# Reshaping a nanobody against a molybdopterin synthase subunit

The starting design was a 123-residue nanobody aimed at the sulfur carrier subunit of molybdopterin synthase from Thermoprotei. Structures and outcomes here were all computed, with each effect judged by comparing predicted interfaces, and nothing was measured.

Target sequence: MKITILFFATLRDKFGKEKTVKLNRNSTRLIEVISKVDGLKEEIVEGGSIKKMYKILVNGINVEFLDKLDTLVRDGDEICIFPPAGGG

Starting nanobody: QVQLQESGGGLVQAGSSLRLACAATGSSVSLWIMGWYRQAPGKQRGMVAIIFDDGRTNYADSVKGRFTISRDNAKNTVYLQMNSLKPEDTATYYCHAASYDDDDDDGYLYMYWGQGTQVTVSS

Residues are numbered sequentially along each chain, without an antibody numbering scheme.

The nanobody sat across two neighbouring surfaces. Its CDR3 lay on the target's strands, with Tyr100 against target Phe8 and Phe82, and Leu109 against target Lys55, Leu57 and Phe82. CDR2 and the framework held a target loop running through Asn59, Gly60, Ile61 and Phe65. There, binder Met47 met Ile61, while binder Tyr37, Arg45 and Trp113 gathered around Phe65.

## CDR2 and CDR3 across the two surfaces

The first mutant was F52L+Y108L+L109W. In CDR2, Phe52 had rested on target Asn59 and Gly60. In CDR3, Tyr108 had covered target Ala9 and Pro83 through Ala85, and Leu109 had lain on the strands. The combination was predicted to diminish binding. No reliable pose emerged, so the loss could not be traced to a particular swap.

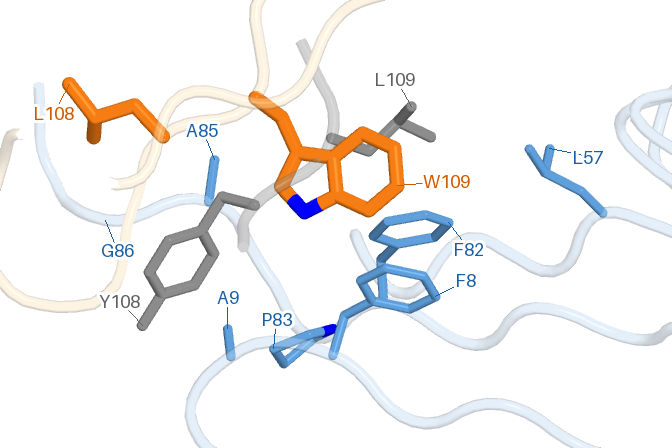
L109W and Y108L laid onto the earlier pose near target Ala9, Leu57, Phe82 and Pro83, with old side chains gray, new ones orange and target residues blue. Here and below, any dashes link polar atoms that lie close in one sampled model; the text goes by what most predictions agree on, which may be fewer bonds.

F52K+N58I+Y100I also began from the starting design. It replaced Phe52 beside target Asn59 and Gly60, CDR2's Asn58, which only grazed target Ile61, and Tyr100 on target Phe8 and Phe82. This mutant came out far ahead in the prediction and became the current lead.

Lys52 stayed against Asn59, Ile58 settled onto Asn59 and Ile61, and Ile100 kept both phenylalanines. Elsewhere, binder Tyr108 left target Ala9 and Ala85. Binder Asp105 gained a backbone hydrogen bond to target Arg12 and a salt bridge with Lys17, and binder Asp106 bonded backbone to backbone with Ala9. Better hydrophobic contact at 58 and a resettled CDR3 may both have helped, but no swap was tested alone.

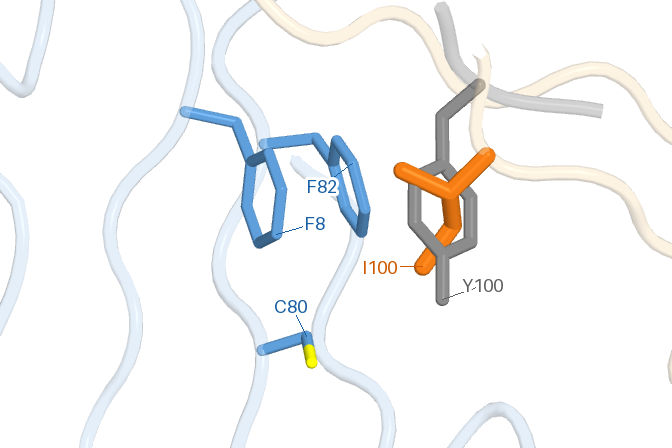
Y100I beside target Phe8, Cys80 and Phe82.

I50N+K52Q+L109W changed CDR2's Ile50, which touched target Ile61, along with Lys52 on target Asn59 and Leu109 on the strands. The modelled interaction got much weaker, and the nanobody could not be placed with confidence. A polar asparagine would be a poor partner for Ile61, and tryptophan might have crowded the strands, though both explanations were guesses.

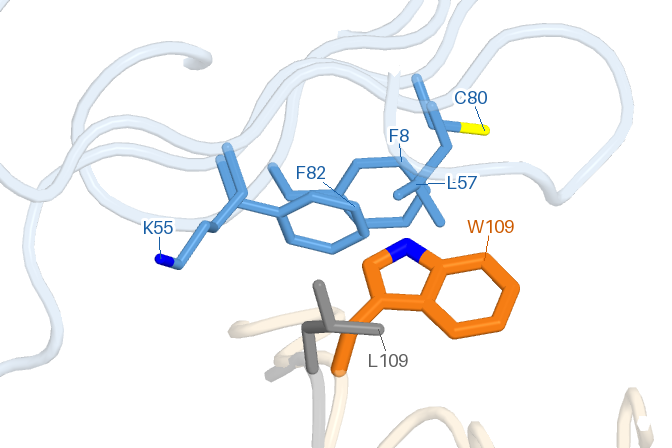
L109W laid onto the earlier pose, among target Phe8, Lys55, Leu57 and Phe82.

## The strand surface around target Lys55

L109Y altered only the leucine that touched target Lys55, Leu57 and Phe82. It came out behind the current lead in the prediction. Tyr109 kept Leu57 and Phe82 but lost Lys55, and the bonds from binder Asp105 and Asp106 to the target disappeared. In this setting, the larger ring seemed to unsettle the rest of CDR3.

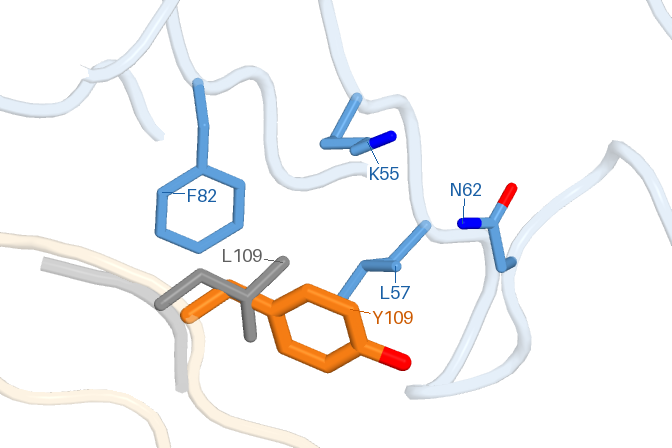
L109Y with target Lys55, Leu57, Asn62 and Phe82.

L109Y+M111E paired that same swap with one at CDR3's Met111, which had leaned on target Lys55. Together they were predicted to boost binding, and this mutant took over as the current lead.

Glu111 formed a salt bridge with Lys55, and Tyr109 touched all three of the leucine's partners. The Asp105 and Asp106 bonds were again lost, but binder Asp103 made a backbone hydrogen bond to target Arg12, Ile100 reached target Leu57, and framework Met47 bonded backbone to backbone with target Phe65. Since L109Y alone had lost ground, the difference lay with M111E, probably because it gave the lysine an opposite charge to pair with.

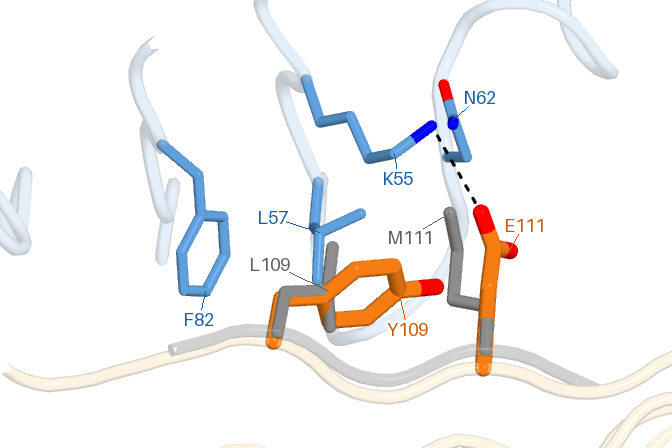
L109Y and M111E near target Lys55, Leu57 and Phe82.

## CDR3 near target Arg12, and the neighbouring binder loops

D103E+Y108R lengthened Asp103, which had the backbone hydrogen bond to target Arg12, and replaced Tyr108, by then only brushing target Phe82. Predicted binding was essentially unchanged, so the current lead stayed. Glu103 found no stable partner, Arg108 reached target Gly88, and the contacts of binder Ile100 with target Leu57 and binder Asp102 with target Phe8 lapsed. These contacts were apparently dispensable or offset by the new one.

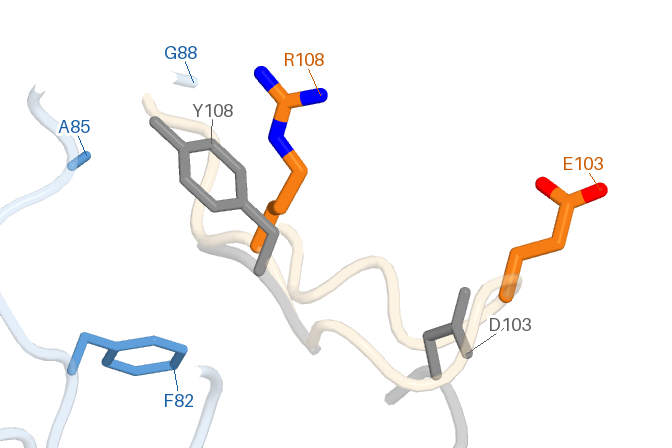
Y108R and D103E with target Phe82, Ala85 and Gly88.

I50F+I58S+Y109L replaced both CDR2 isoleucines that touched target Ile61, and returned Tyr109, on target Lys55, Leu57 and Phe82, to leucine. The mutant fell far behind in the prediction and had no dependable pose. A bulky ring at 50 and a small polar serine at 58 could have spoiled the fit around Ile61, although the swap at 109 might also have contributed.

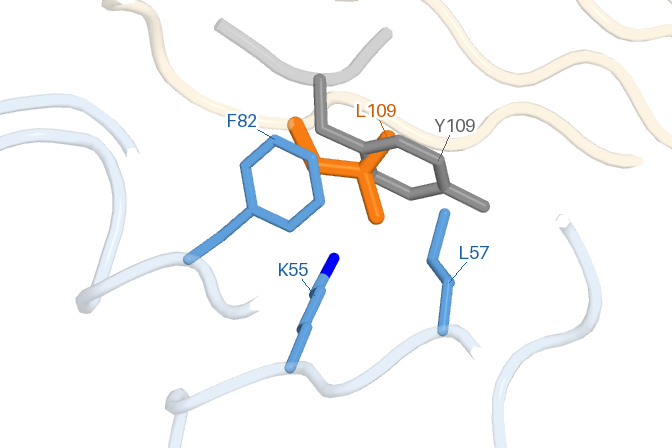
Y109L beside target Lys55, Leu57 and Phe82.

D106I+G107A+Y109L combined the same reversion with swaps at Asp106 and Gly107. Both lay lightly against target Ala9 and Arg12, and the glycine also skimmed target Phe8. A large drop in binding was predicted.

Leu109 kept the tyrosine's partners, Ala107 met Phe8, and binder Ile58 regained target Asn59. However, Ile106 held nothing steadily, and the links from binder Asp103 to Arg12 and from Ile100 to target Leu57 were lost. Removing an acid near Arg12, or restricting the backbone at the glycine, may have cost more than the new packing returned.

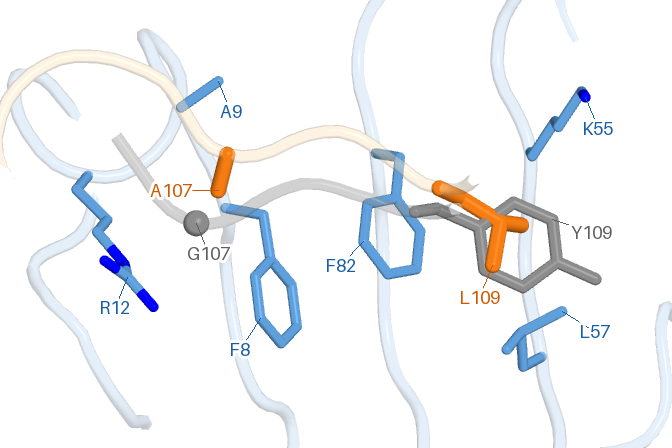
Y109L and G107A with target Phe8, Ala9, Arg12, Lys55, Leu57 and Phe82.

I33H+Y108R involved two marginal contacts: CDR1's Ile33 with target Gly60, and Tyr108 with target Phe82. The modelled interaction weakened sharply. His33 made no lasting contact, and Arg108 still just brushed Phe82, so the contacts did not explain the size of the loss. Y108R had been tolerated alongside D103E, which cast suspicion on I33H without proving it responsible.

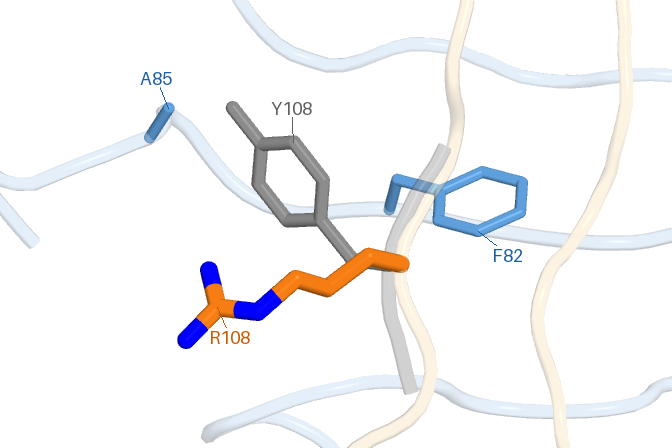
Y108R near target Phe82 and Ala85.

K52E+G107V reversed the charge of Lys52, which lay against target Asn59 and hydrogen-bonded to its backbone. It also put a branched side chain at Gly107, next to target Phe8, Ala9 and Arg12. The pair was predicted to diminish binding greatly, and no trustworthy pose was found. A glutamate side chain cannot donate a hydrogen bond as lysine does, which was one possible cause.

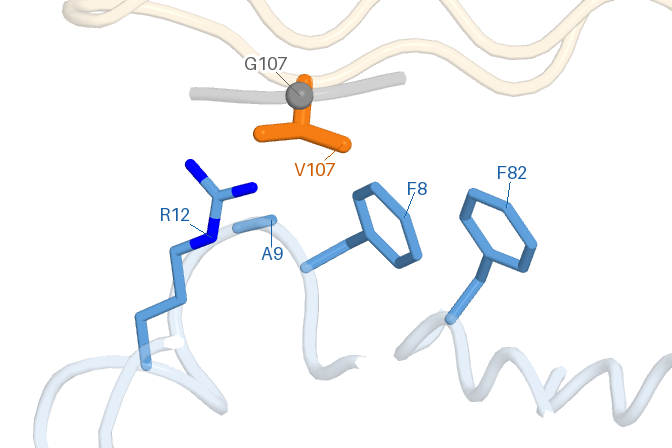
G107V with target Phe8, Ala9, Arg12 and Phe82.

S99A removed the hydroxyl from a CDR3 serine that had no regular contact with the target. The mutant came out level with the current lead in the prediction and was not kept. Ala99 made no steady contact either, suggesting that the hydroxyl mattered little to the interface.

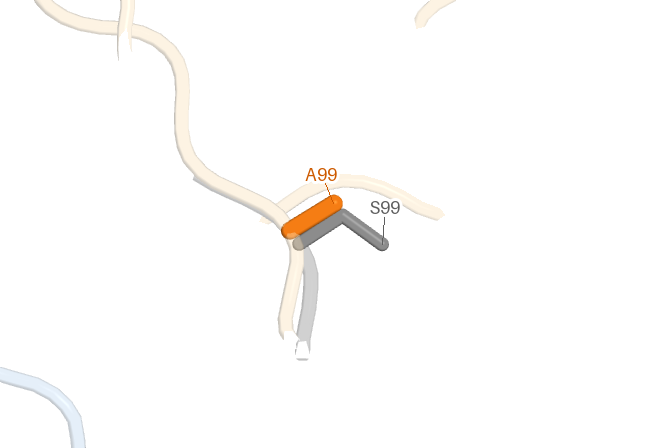
S99A, with no target residue close enough to be drawn.

D104Y+G107H+Y109W enlarged three CDR3 residues. Asp104 had sat at the fringe of target Arg12 and Lys17, Gly107 had skimmed target Phe8, Ala9 and Arg12, and Tyr109 had covered target Lys55, Leu57 and Phe82. The prediction put this mutant far behind.

Trp109 kept its partners, and His107 met Phe8 and hydrogen-bonded to Arg12. Tyr104 found no steady contact, while binder Asp103 lost its bond to Arg12 and Ile100 lost Leu57. The added bulk, or the missing acid beside two basic residues, may have outweighed the gains.

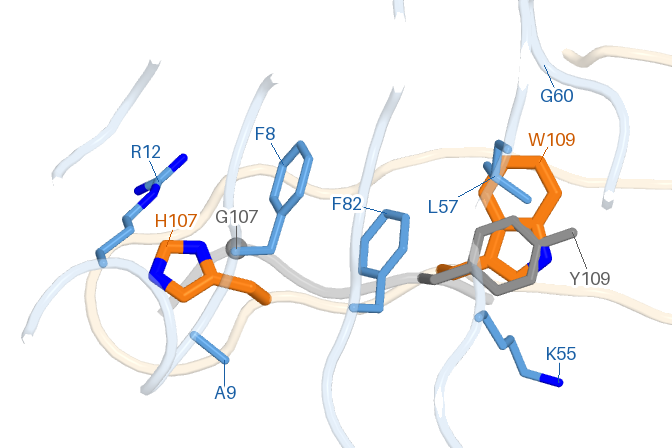
Y109W and G107H among target Phe8, Arg12, Lys55, Leu57 and Phe82.

## CDR2 against target Ile61

I50V trimmed one carbon from the isoleucine touching target Ile61. The modelled interaction got stronger, and the mutant became the current lead. Val50 still touched Ile61, so the contacts offered no obvious explanation. A compact hydrophobic side chain may simply have fitted better, which would agree with the poor showing of the mutants carrying asparagine or phenylalanine here.

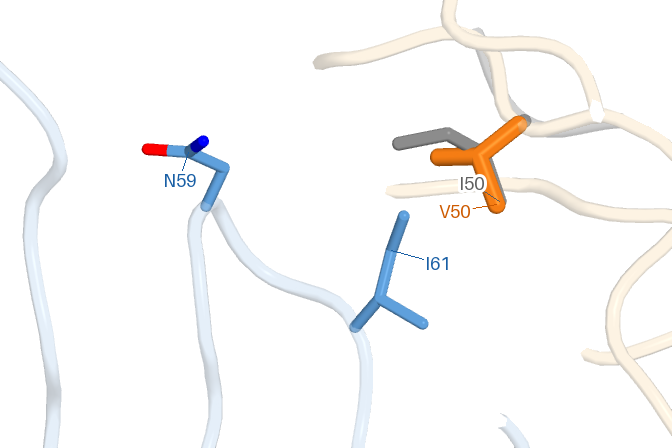
I50V beside target Asn59 and Ile61.

## CDR3 around target Phe8 and Arg12

D102E+D104I+G107F changed Asp102, which in the current lead touched target Phe8 and formed a salt bridge with Arg12, and Asp104, which had a backbone hydrogen bond to target Lys17. Gly107 had lightly touched target Phe8, Ala9, Arg12 and Phe82. Predicted binding diminished steeply. Glu102 and Phe107 both met Phe8, but the salt bridge was gone and Ile104 had no stable partner. Keeping the charge at 102 did not preserve the pairing, perhaps because side-chain length or loop shape also mattered.

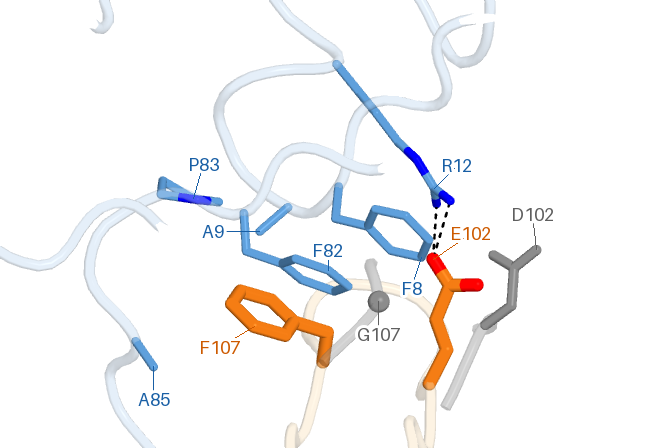
G107F and D102E near target Phe8, Ala9, Arg12 and Phe82.

I100L+D106I+G107R replaced Ile100 on target Phe8 and Phe82, Asp106 on target Ala9, and the same lightly touching glycine. It came out a long way behind in the prediction. Leu100 kept only Phe82, and Ile106 merely grazed Ala9 and Arg12. Arg107 reached Phe8 but brought a positive charge close to target Arg12, whose salt bridge with binder Asp102 was lost. Charge repulsion and poorer packing were both plausible causes.

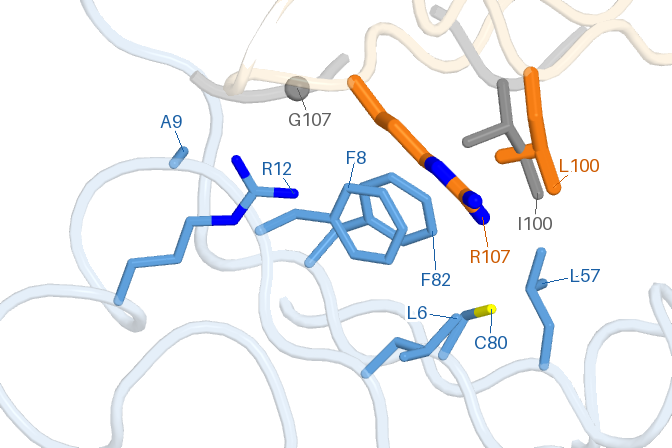
I100L and G107R with target Phe8, Arg12, Leu57 and Phe82.

I58Y+D103G+G107V swapped Ile58 on target Ile61, Asp103 at the edge of target Arg12, and Gly107 beside target Phe8, Ala9, Arg12 and Phe82. The modelled interaction was about as strong as before, and the current lead remained. Tyr58 touched target Asn59 and Ile61, Gly103 still brushed Arg12, and Val107 made no steady contact. Glycine at 107 was therefore not indispensable, although the new glycine at 103 or the wider contact at 58 may have compensated.

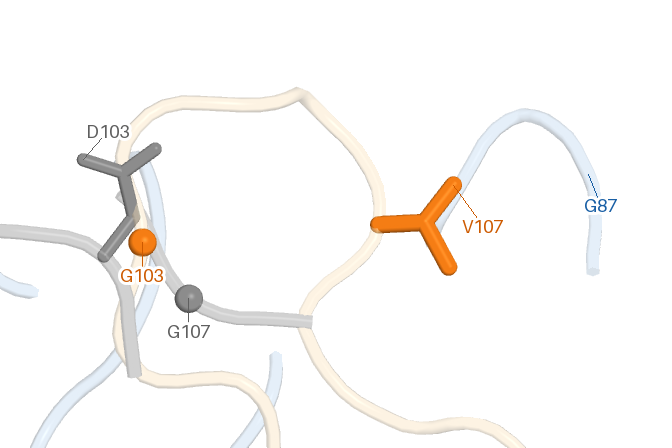
G107V and D103G near target Gly87, with the old binder laid onto the new pose.

## The assembled interface

The best design carried I50V+F52K+N58I+Y100I+L109Y+M111E. It came out far ahead of the start in the prediction, with a confidently modelled interface.

Final nanobody: QVQLQESGGGLVQAGSSLRLACAATGSSVSLWIMGWYRQAPGKQRGMVAVIKDDGRTIYADSVKGRFTISRDNAKNTVYLQMNSLKPEDTATYYCHAASIDDDDDDGYYYEYWGQGTQVTVSS

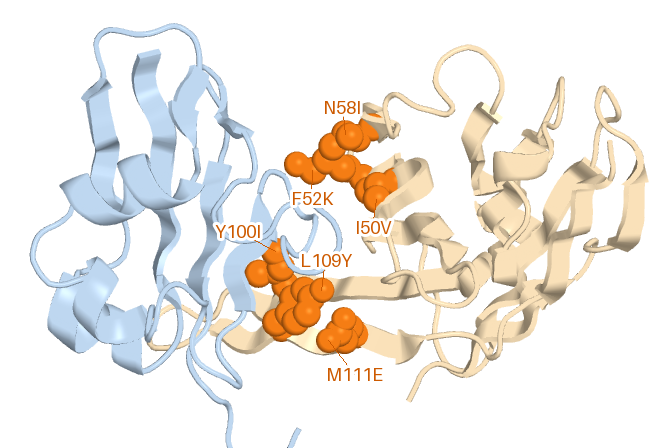
The whole final complex, with the target pale blue, the binder pale orange and side chains that differ from the start shown as orange spheres.

## What this target wants from a binder

On the target's strands, the predictions favored hydrophobic cover next to a matched charge. Binder Ile100 covered target Phe8 and Phe82, Tyr109 covered Lys55, Leu57 and Phe82, and Glu111 paired with Lys55. The tyrosine came out ahead only with that glutamate.

At target Ile61, they favored a small hydrophobic valine at binder position 50, with isoleucine at 58. Lys52 arrived in a winning combination, but its own contribution was unresolved. Throughout the changes, the framework residues stayed as they were. In the final model, Tyr37, Arg45, Met47 and Trp113 held the target loop around Phe65, and Gln44 hydrogen-bonded to target Lys68.

Near target Ala9, Arg12 and Lys17, the predictions favored keeping the binder's aspartates at 102, 104 and 106, with glycine the safest choice at 107. The swaps to be wary of were hydrophobic replacements for those acids, a positive charge beside Arg12, tryptophan at 109, polar or bulky residues at 50, and histidine at 33. All of these appeared only in combinations, so they remained cautions about predicted binding, with no single swap shown to be at fault.